# A minibinder against a MarR family regulator

The target is a MarR family EPS-associated transcriptional regulator from Campylobacterota.

Target sequence: MNQEEIELKILRSVDKVTSQRTIADEIGYSLGKVNYVLKNLIDKGLIKTQRFVNSENKIQYKYLLTPKGIKEKIEITEKFISIKKAEYDELQKELEILKKVGSEIV

Starting minibinder: MKFDVFNVDFEKLNEDELIEVLKQQYEIYKDIFDENGGGGSLSEEMQDAYYDINFLAEYIDEPIEEGDEAYIKGLRNFLSEKRAVLKKYLQ

Folding the sequences together gives this model.
């Protein structure tokens, strides 16, 4: 699912970054989409923020997965692995069919 | 209380006043974004500034690790940076 894919990509990225722009660049989505999904994950209790002031006197954020967020990330990851495996198997079957057709035409 | 957000001296404001300026600045950013169809056509600098102020303003009540003095300096810095972006856009 496209929504769960975006959520997983954000959940995989948040503990490594302090800016939404960096997340958006890494996962290939608009800043507005990242902002929307990130806020939804915070409101659901999957991500918790810690606000701090760095040594340059700039307000920044750490993003932390909650226990609920970790559980959700595991579940989505397992689902995505299953989907990818099924997609791989289907492509493998299609490729074998094409190779068979191609050898008969030549 | 309403402030002249483009000319106010942040050094003269207490925390509550800085937060009020933040809310006023945020409203200006929201108006610009609404006038431009949600802001996707705006510069990267404008978009970054909008989503920064959106996040801070909407979660203003979240705790901060640092003491009040560091937080107030952080707010002044933040407002100064976002004001500079607005001034550049409007000139």

All structures and outcomes here are computed by a model, and none has been tested experimentally.

## The loop and its flanking helices

The first variant, E65A, leaves predicted affinity essentially unchanged. E65 lies in the binder loop after helix 2 and makes a main-chain hydrogen bond with target R51, which the alanine only grazes. Neither that bond nor the glutamate side chain seems essential, and the starting design remains the incumbent.

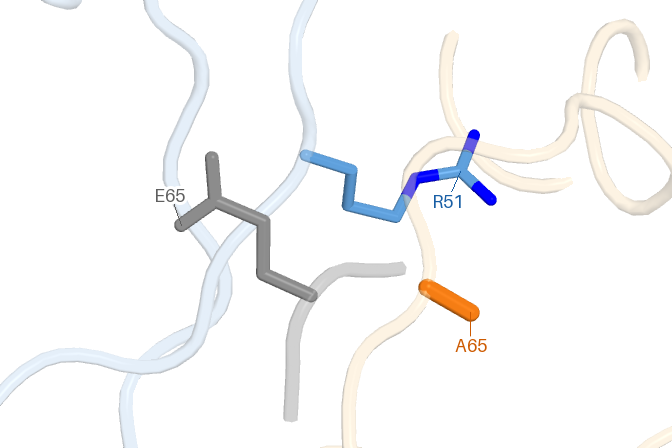
E65A near target R51, with the old binder laid onto the new pose, the old side chain gray, the new one orange and target residues blue. The close-ups each come from a single predicted structure, whose polar contacts are dashed; the text counts only contacts that most of the models share.

With L56K, in binder helix 2, predicted affinity falls sharply. The leucine rests against target R51 and I59, whereas with lysine the model cannot place the binder reliably. Putting a positive charge between an arginine and a hydrophobic side chain is a plausible part of the cost.

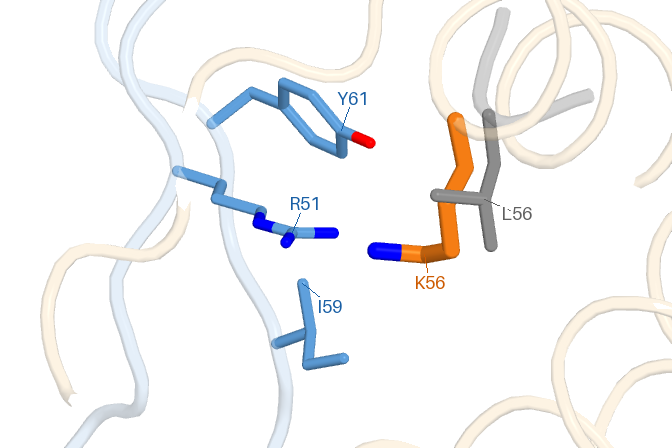
L56K with target R51, I59 and Y61.

Y51S, also in helix 2, makes the binder much less likely to bind, by the model. The tyrosine lies across target L31, G32 and N35, where the glycine leaves room for a broad ring. Serine is probably too small to cover this patch, though the variant gives no trustworthy arrangement to inspect.

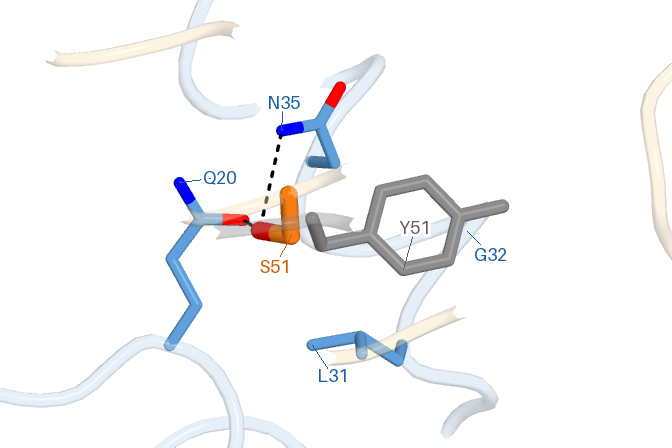
Y51S with target Q20, L31, G32 and N35.

L56R is predicted to destabilize the complex severely. Arginine has a long aliphatic stem, but it is no better than lysine at replacing the leucine against target R51 and I59. The binder's placement again becomes uncertain.

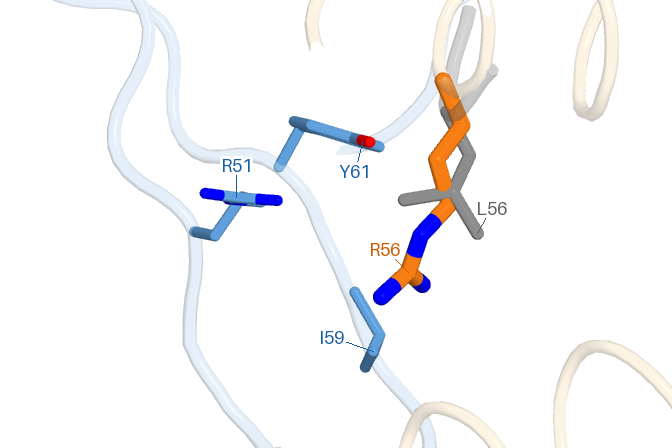
L56R with target R51, I59 and Y61.

In binder helix 3, N77G lowers predicted affinity. The asparagine hydrogen-bonds to the backbone of target E56 and N57, while glycine only skims target N57 and K58. The change spreads: binder L56 shifts from target R51 and I59 to Y61, and binder Y59 loses its bond to target D43. Position 77 may need a side chain to keep the binder seated, and glycine may also loosen the helix.

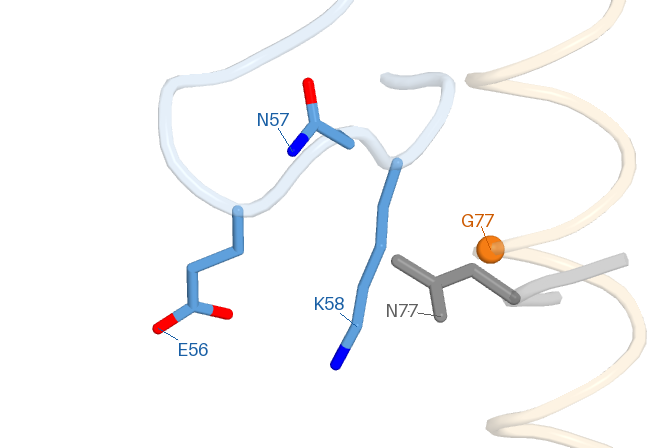
N77G with target E56, N57 and K58.

## Around the end of helix 2

Predicted affinity rises with E58Y. The glutamate forms a salt bridge with target K39. Tyrosine gives that up, lies against target K39 and D43, and hydrogen-bonds to D43, while binder Y59 gains a bond to the target K39 backbone. A ring can cover the lysine's stem and offer a hydroxyl to the aspartate, which probably suits this mixed surface better than a negative charge. This variant becomes the incumbent.

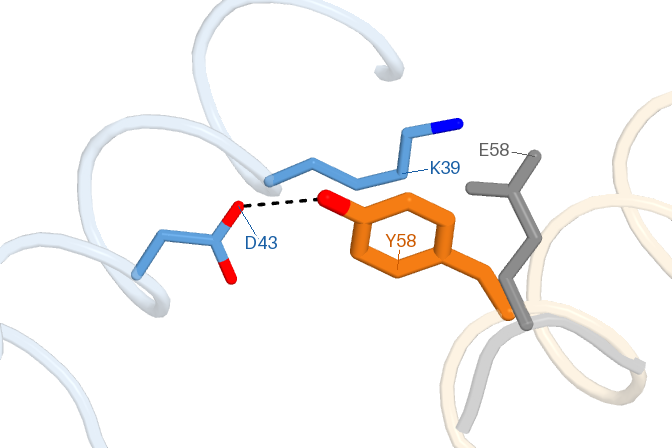
E58Y with target K39 and D43.

E65P makes no appreciable difference to predicted affinity. Like alanine, proline loses the main-chain bond to target R51 and barely reaches that residue. This loop position seems to tolerate even a constrained backbone, but the mutation is not kept.

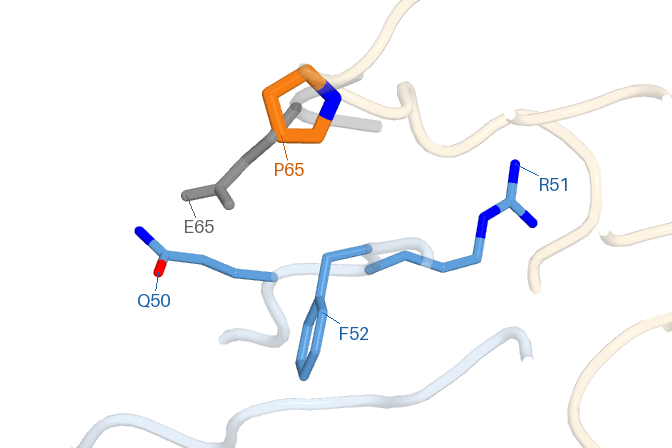
E65P with target Q50, R51 and F52.

After Q47I, in helix 2, the binder is about as likely to bind as the incumbent, by the model. The glutamine only brushes target R21 and L31, and isoleucine only brushes L31. The position is apparently too peripheral for added hydrophobicity to matter, so Q47 stays.

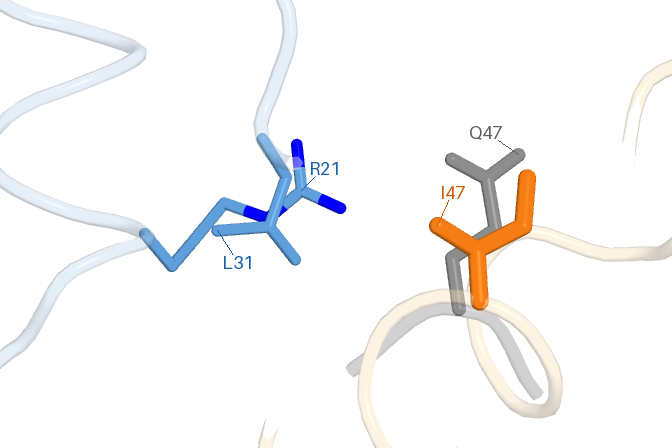
Q47I with target R21 and L31.

Predicted affinity decreases with I60A, at the start of the loop. A backbone hydrogen bond from this position to target R51 fades to a marginal contact, and binder Y59 loses its bond to the target K39 backbone. Alanine has the same main-chain atoms, so isoleucine's bulk presumably helps hold them in position.

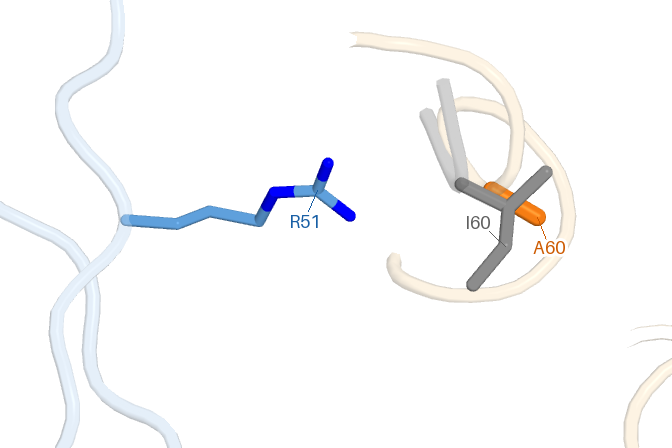
I60A with target R51.

Y59T is predicted to stabilize the complex. The tyrosine's contacts with target K39, I42 and D43 disappear, while threonine keeps the backbone bond to target R51 and nestles against R51 and Y61. Binder Y58 now bonds to the target K39 backbone, binder N54 to target N35, and binder F55 meets target T49. The adjacent tyrosines may have been competing for one patch, with a smaller residue letting the helix settle. The new incumbent carries E58Y + Y59T.

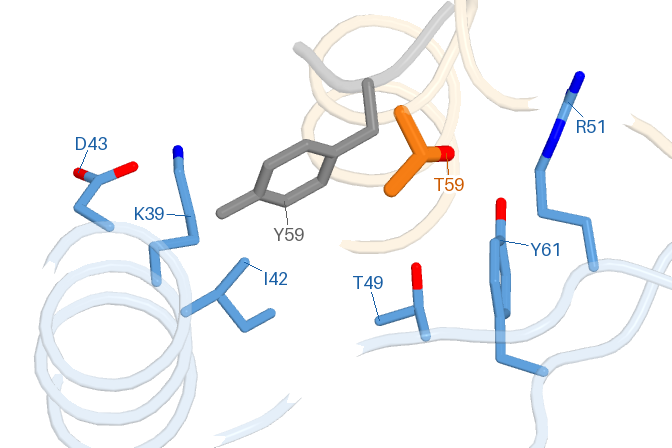
Y59T with target K39, I42, D43, T49, R51 and Y61.

L56I brings a large drop in predicted affinity. Isoleucine keeps the leucine's contact with target I59 and adds target Y61, but binder F55 loses target K39, and binder T59 no longer sits against target R51 and Y61. New hydrogen bonds from binder D52 and E65 do not compensate. Taken with lysine and arginine, this suggests that the site depends on leucine's shape as well as its hydrophobicity.

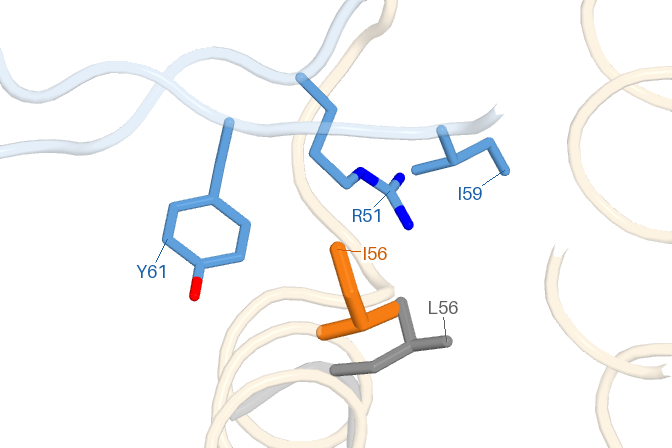
L56I with target R51, I59 and Y61.

With E62W, in the loop, the binder is less likely to bind, by the model. Glutamate hydrogen-bonds to target T49, and the position also makes a backbone bond to target R51. Tryptophan trades these for contact with target I42 and T49, while binder F55, T59 and I64 each lose contact with part of the target. The bulky ring probably displaces its neighbors.

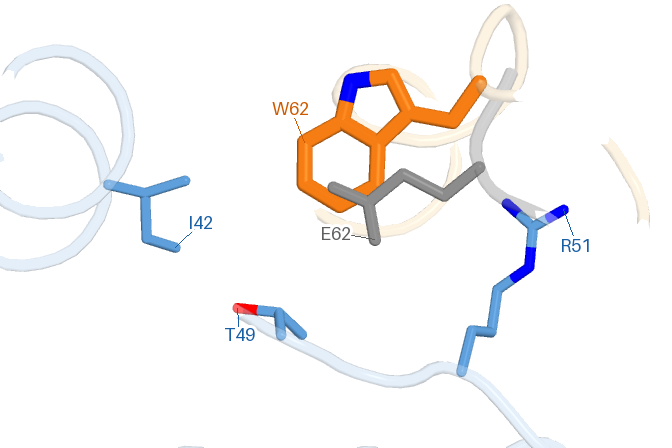
E62W with target I42, T49 and R51.

## Helix 3

N77T increases predicted affinity. The asparagine's hydrogen bond to the target N57 backbone gives way to threonine resting against that residue. In the loop, binder E62 closes on target R51, and binder I64 takes over from E66 against target V53. Given the glycine result, a compact side chain making contact seems to matter more than the hydrogen bond. N77T joins E58Y + Y59T in the incumbent.

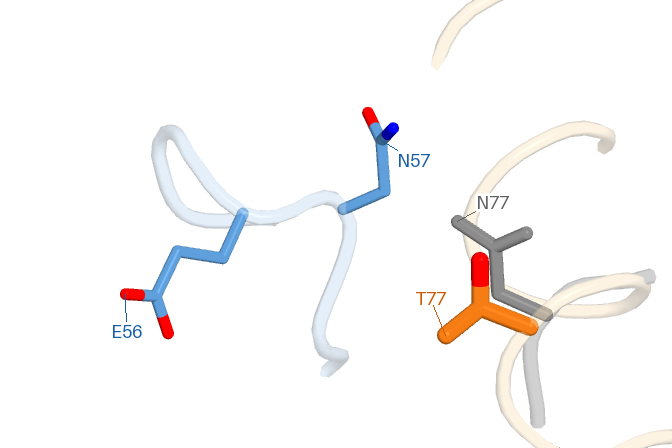
N77T with target E56 and N57.

Predicted affinity falls with K73L. Leucine makes fuller contact with target N57 than the lysine does, but the loop rearranges. Binder E62 and I64 lose their recent gains, and a backbone bond to target R51 passes from binder T59 to I60. The extra contact may come at the expense of the loop's fit.

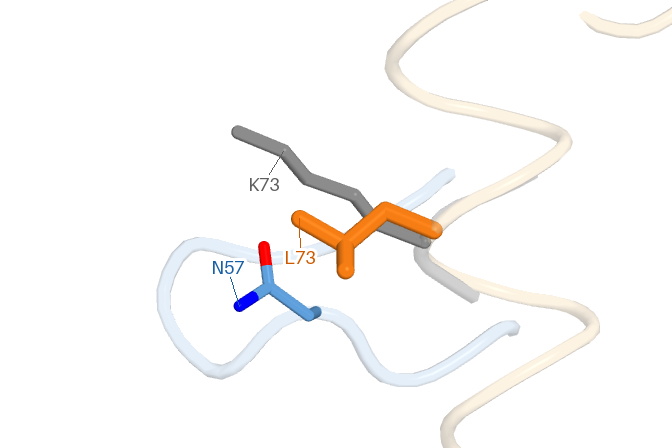
K73L with target N57.

L75V is predicted to destabilize the complex. At this stage the leucine hardly reaches target I59, and the same is true of valine, so direct contact does not explain the result. Binder E62 and I64 again pull back, and binder E66 loses its bond to the target V53 backbone. L75 may support the loop from within the binder.

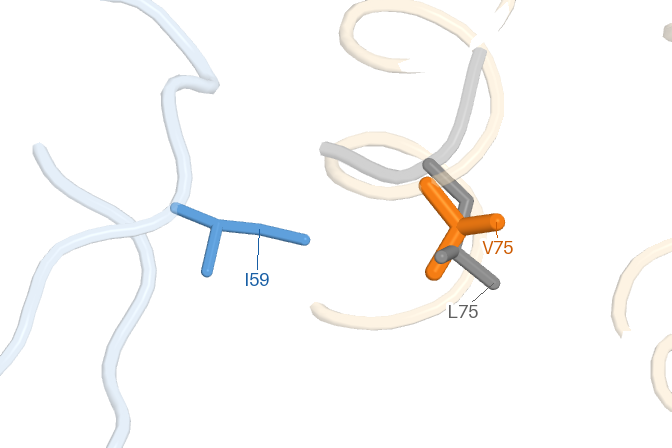
L75V with target I59.

## The middle of helix 2 and the loop region

F55E decreases predicted affinity. The phenylalanine fills a largely hydrophobic pocket lined by target L38, K39, I42, T49, Y61 and Y63. Glutamate instead touches target Q20 and Y61 and hydrogen-bonds to target Y63, while binder E62 loses its bond to target T49. The new polar contact probably cannot repay leaving much of the pocket empty.

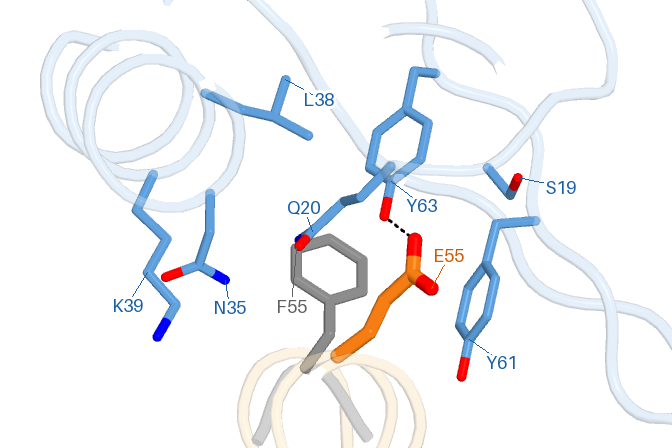
F55E with target S19, Q20, N35, L38, K39, Y61 and Y63.

P63I makes the binder far less likely to bind, by the model. Isoleucine leans on target R51, which proline scarcely meets, and binder L56 and T59 also gain interactions with that arginine. However, binder Y58 loses target I42, binder T59 loses target Y61, and binder E62 loses its bond to target T49. Proline's contribution is likely to be the shape it imposes on the loop.

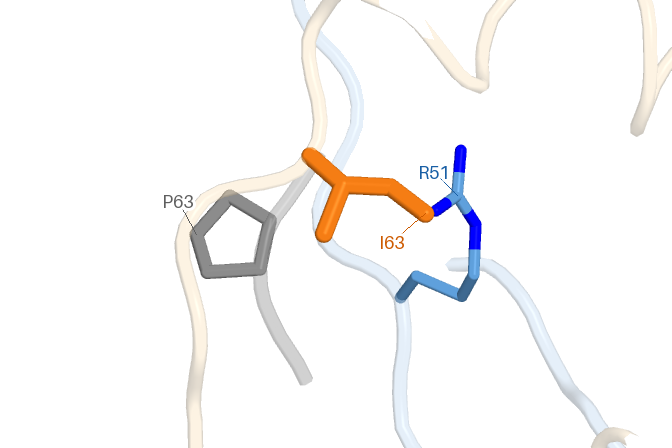
P63I with target R51.

Predicted affinity drops steeply with F55Y. Tyrosine retains the phenylalanine's pocket contacts and also reaches target Q20, but its hydroxyl finds no hydrogen-bond partner on the target. Binder Y58 loses its bond to the target K39 backbone, and binder T59 leaves target Y61. Burying an unsatisfied polar group in a snug pocket could explain why this costs more than glutamate, which does find a partner.

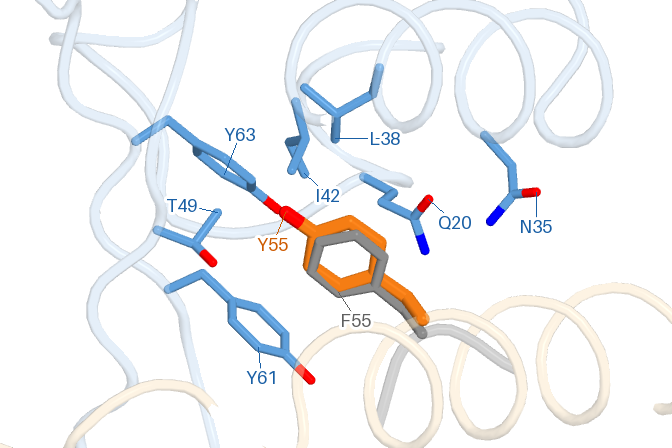
F55Y with target Q20, N35, L38, I42, T49, Y61 and Y63.

A70E, in helix 3, lowers predicted affinity. Both side chains stay at the fringe of target V53, so the local contact offers little explanation. Binder T59 gains a hydrogen bond to target R51 but leaves target Y61, and binder E62 lets go of R51. A larger, charged residue may disturb the nearby loop.

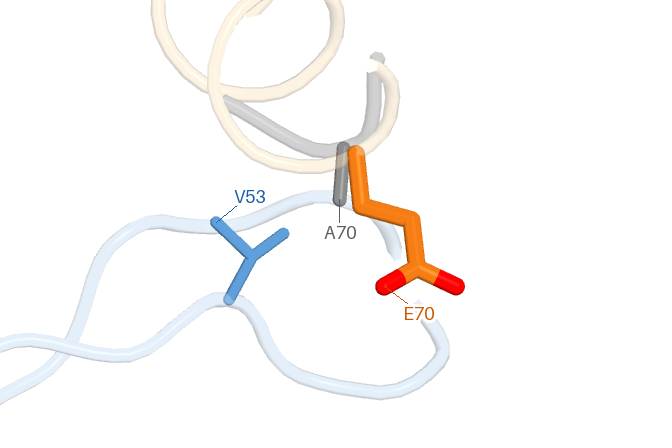
A70E with target V53.

## What this target wants

The best design carries E58Y + Y59T + N77T. Its predicted affinity is far above that of the starting design, and its interface is modelled with confidence.

Final sequence: MKFDVFNVDFEKLNEDELIEVLKQQYEIYKDIFDENGGGGSLSEEMQDAYYDINFLAYTIDEPIEEGDEAYIKGLRTFLSEKRAVLKKYLQ

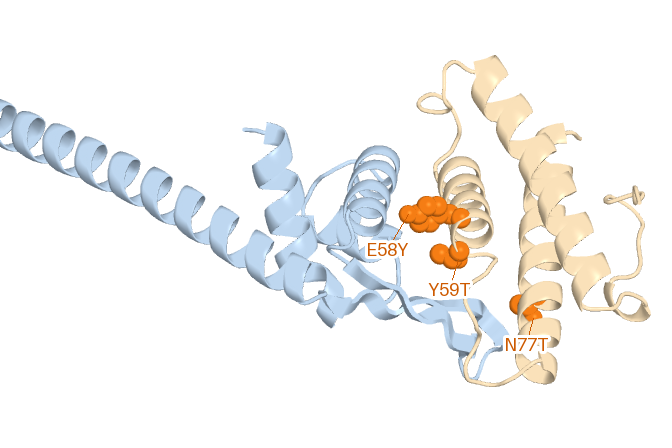
The final complex, with the target pale blue, the binder pale orange and the side chains that differ from the start as orange spheres.

The predictions favor an interface anchored by binder helix 2. They call for a broad ring at Y51 over target L31, G32 and N35, phenylalanine at 55 in the pocket around target L38, I42, Y61 and Y63, and leucine at 56 against target I59. Tyrosine suits binder position 58, beside target K39 and D43, and with it in place the smaller threonine is preferred at 59.

Along the target strand from T49 to V53, the model favors a well-shaped binder loop that retains I60, P63 and the hydrogen-bonding E62. In helix 3 it prefers threonine at 77 against target N57, with A70, K73 and L75 left alone. Binder positions 47 and 65 tolerate the substitutions tried. The final model also has salt bridges from binder E44 and D48 to target R21 and from binder E81 to target K58, and binder Y71 lies against target R51 and I59, but no variant tests these positions.

The predictions argue against polar groups at binder position 55, positive charge or beta-branching at 56, a bulky ring at 62, and very small residues at 51, 60 or 77. A new local contact is a poor guide by itself: E62W, K73L and P63I each add one, yet each disturbs the loop's contacts and lowers predicted affinity.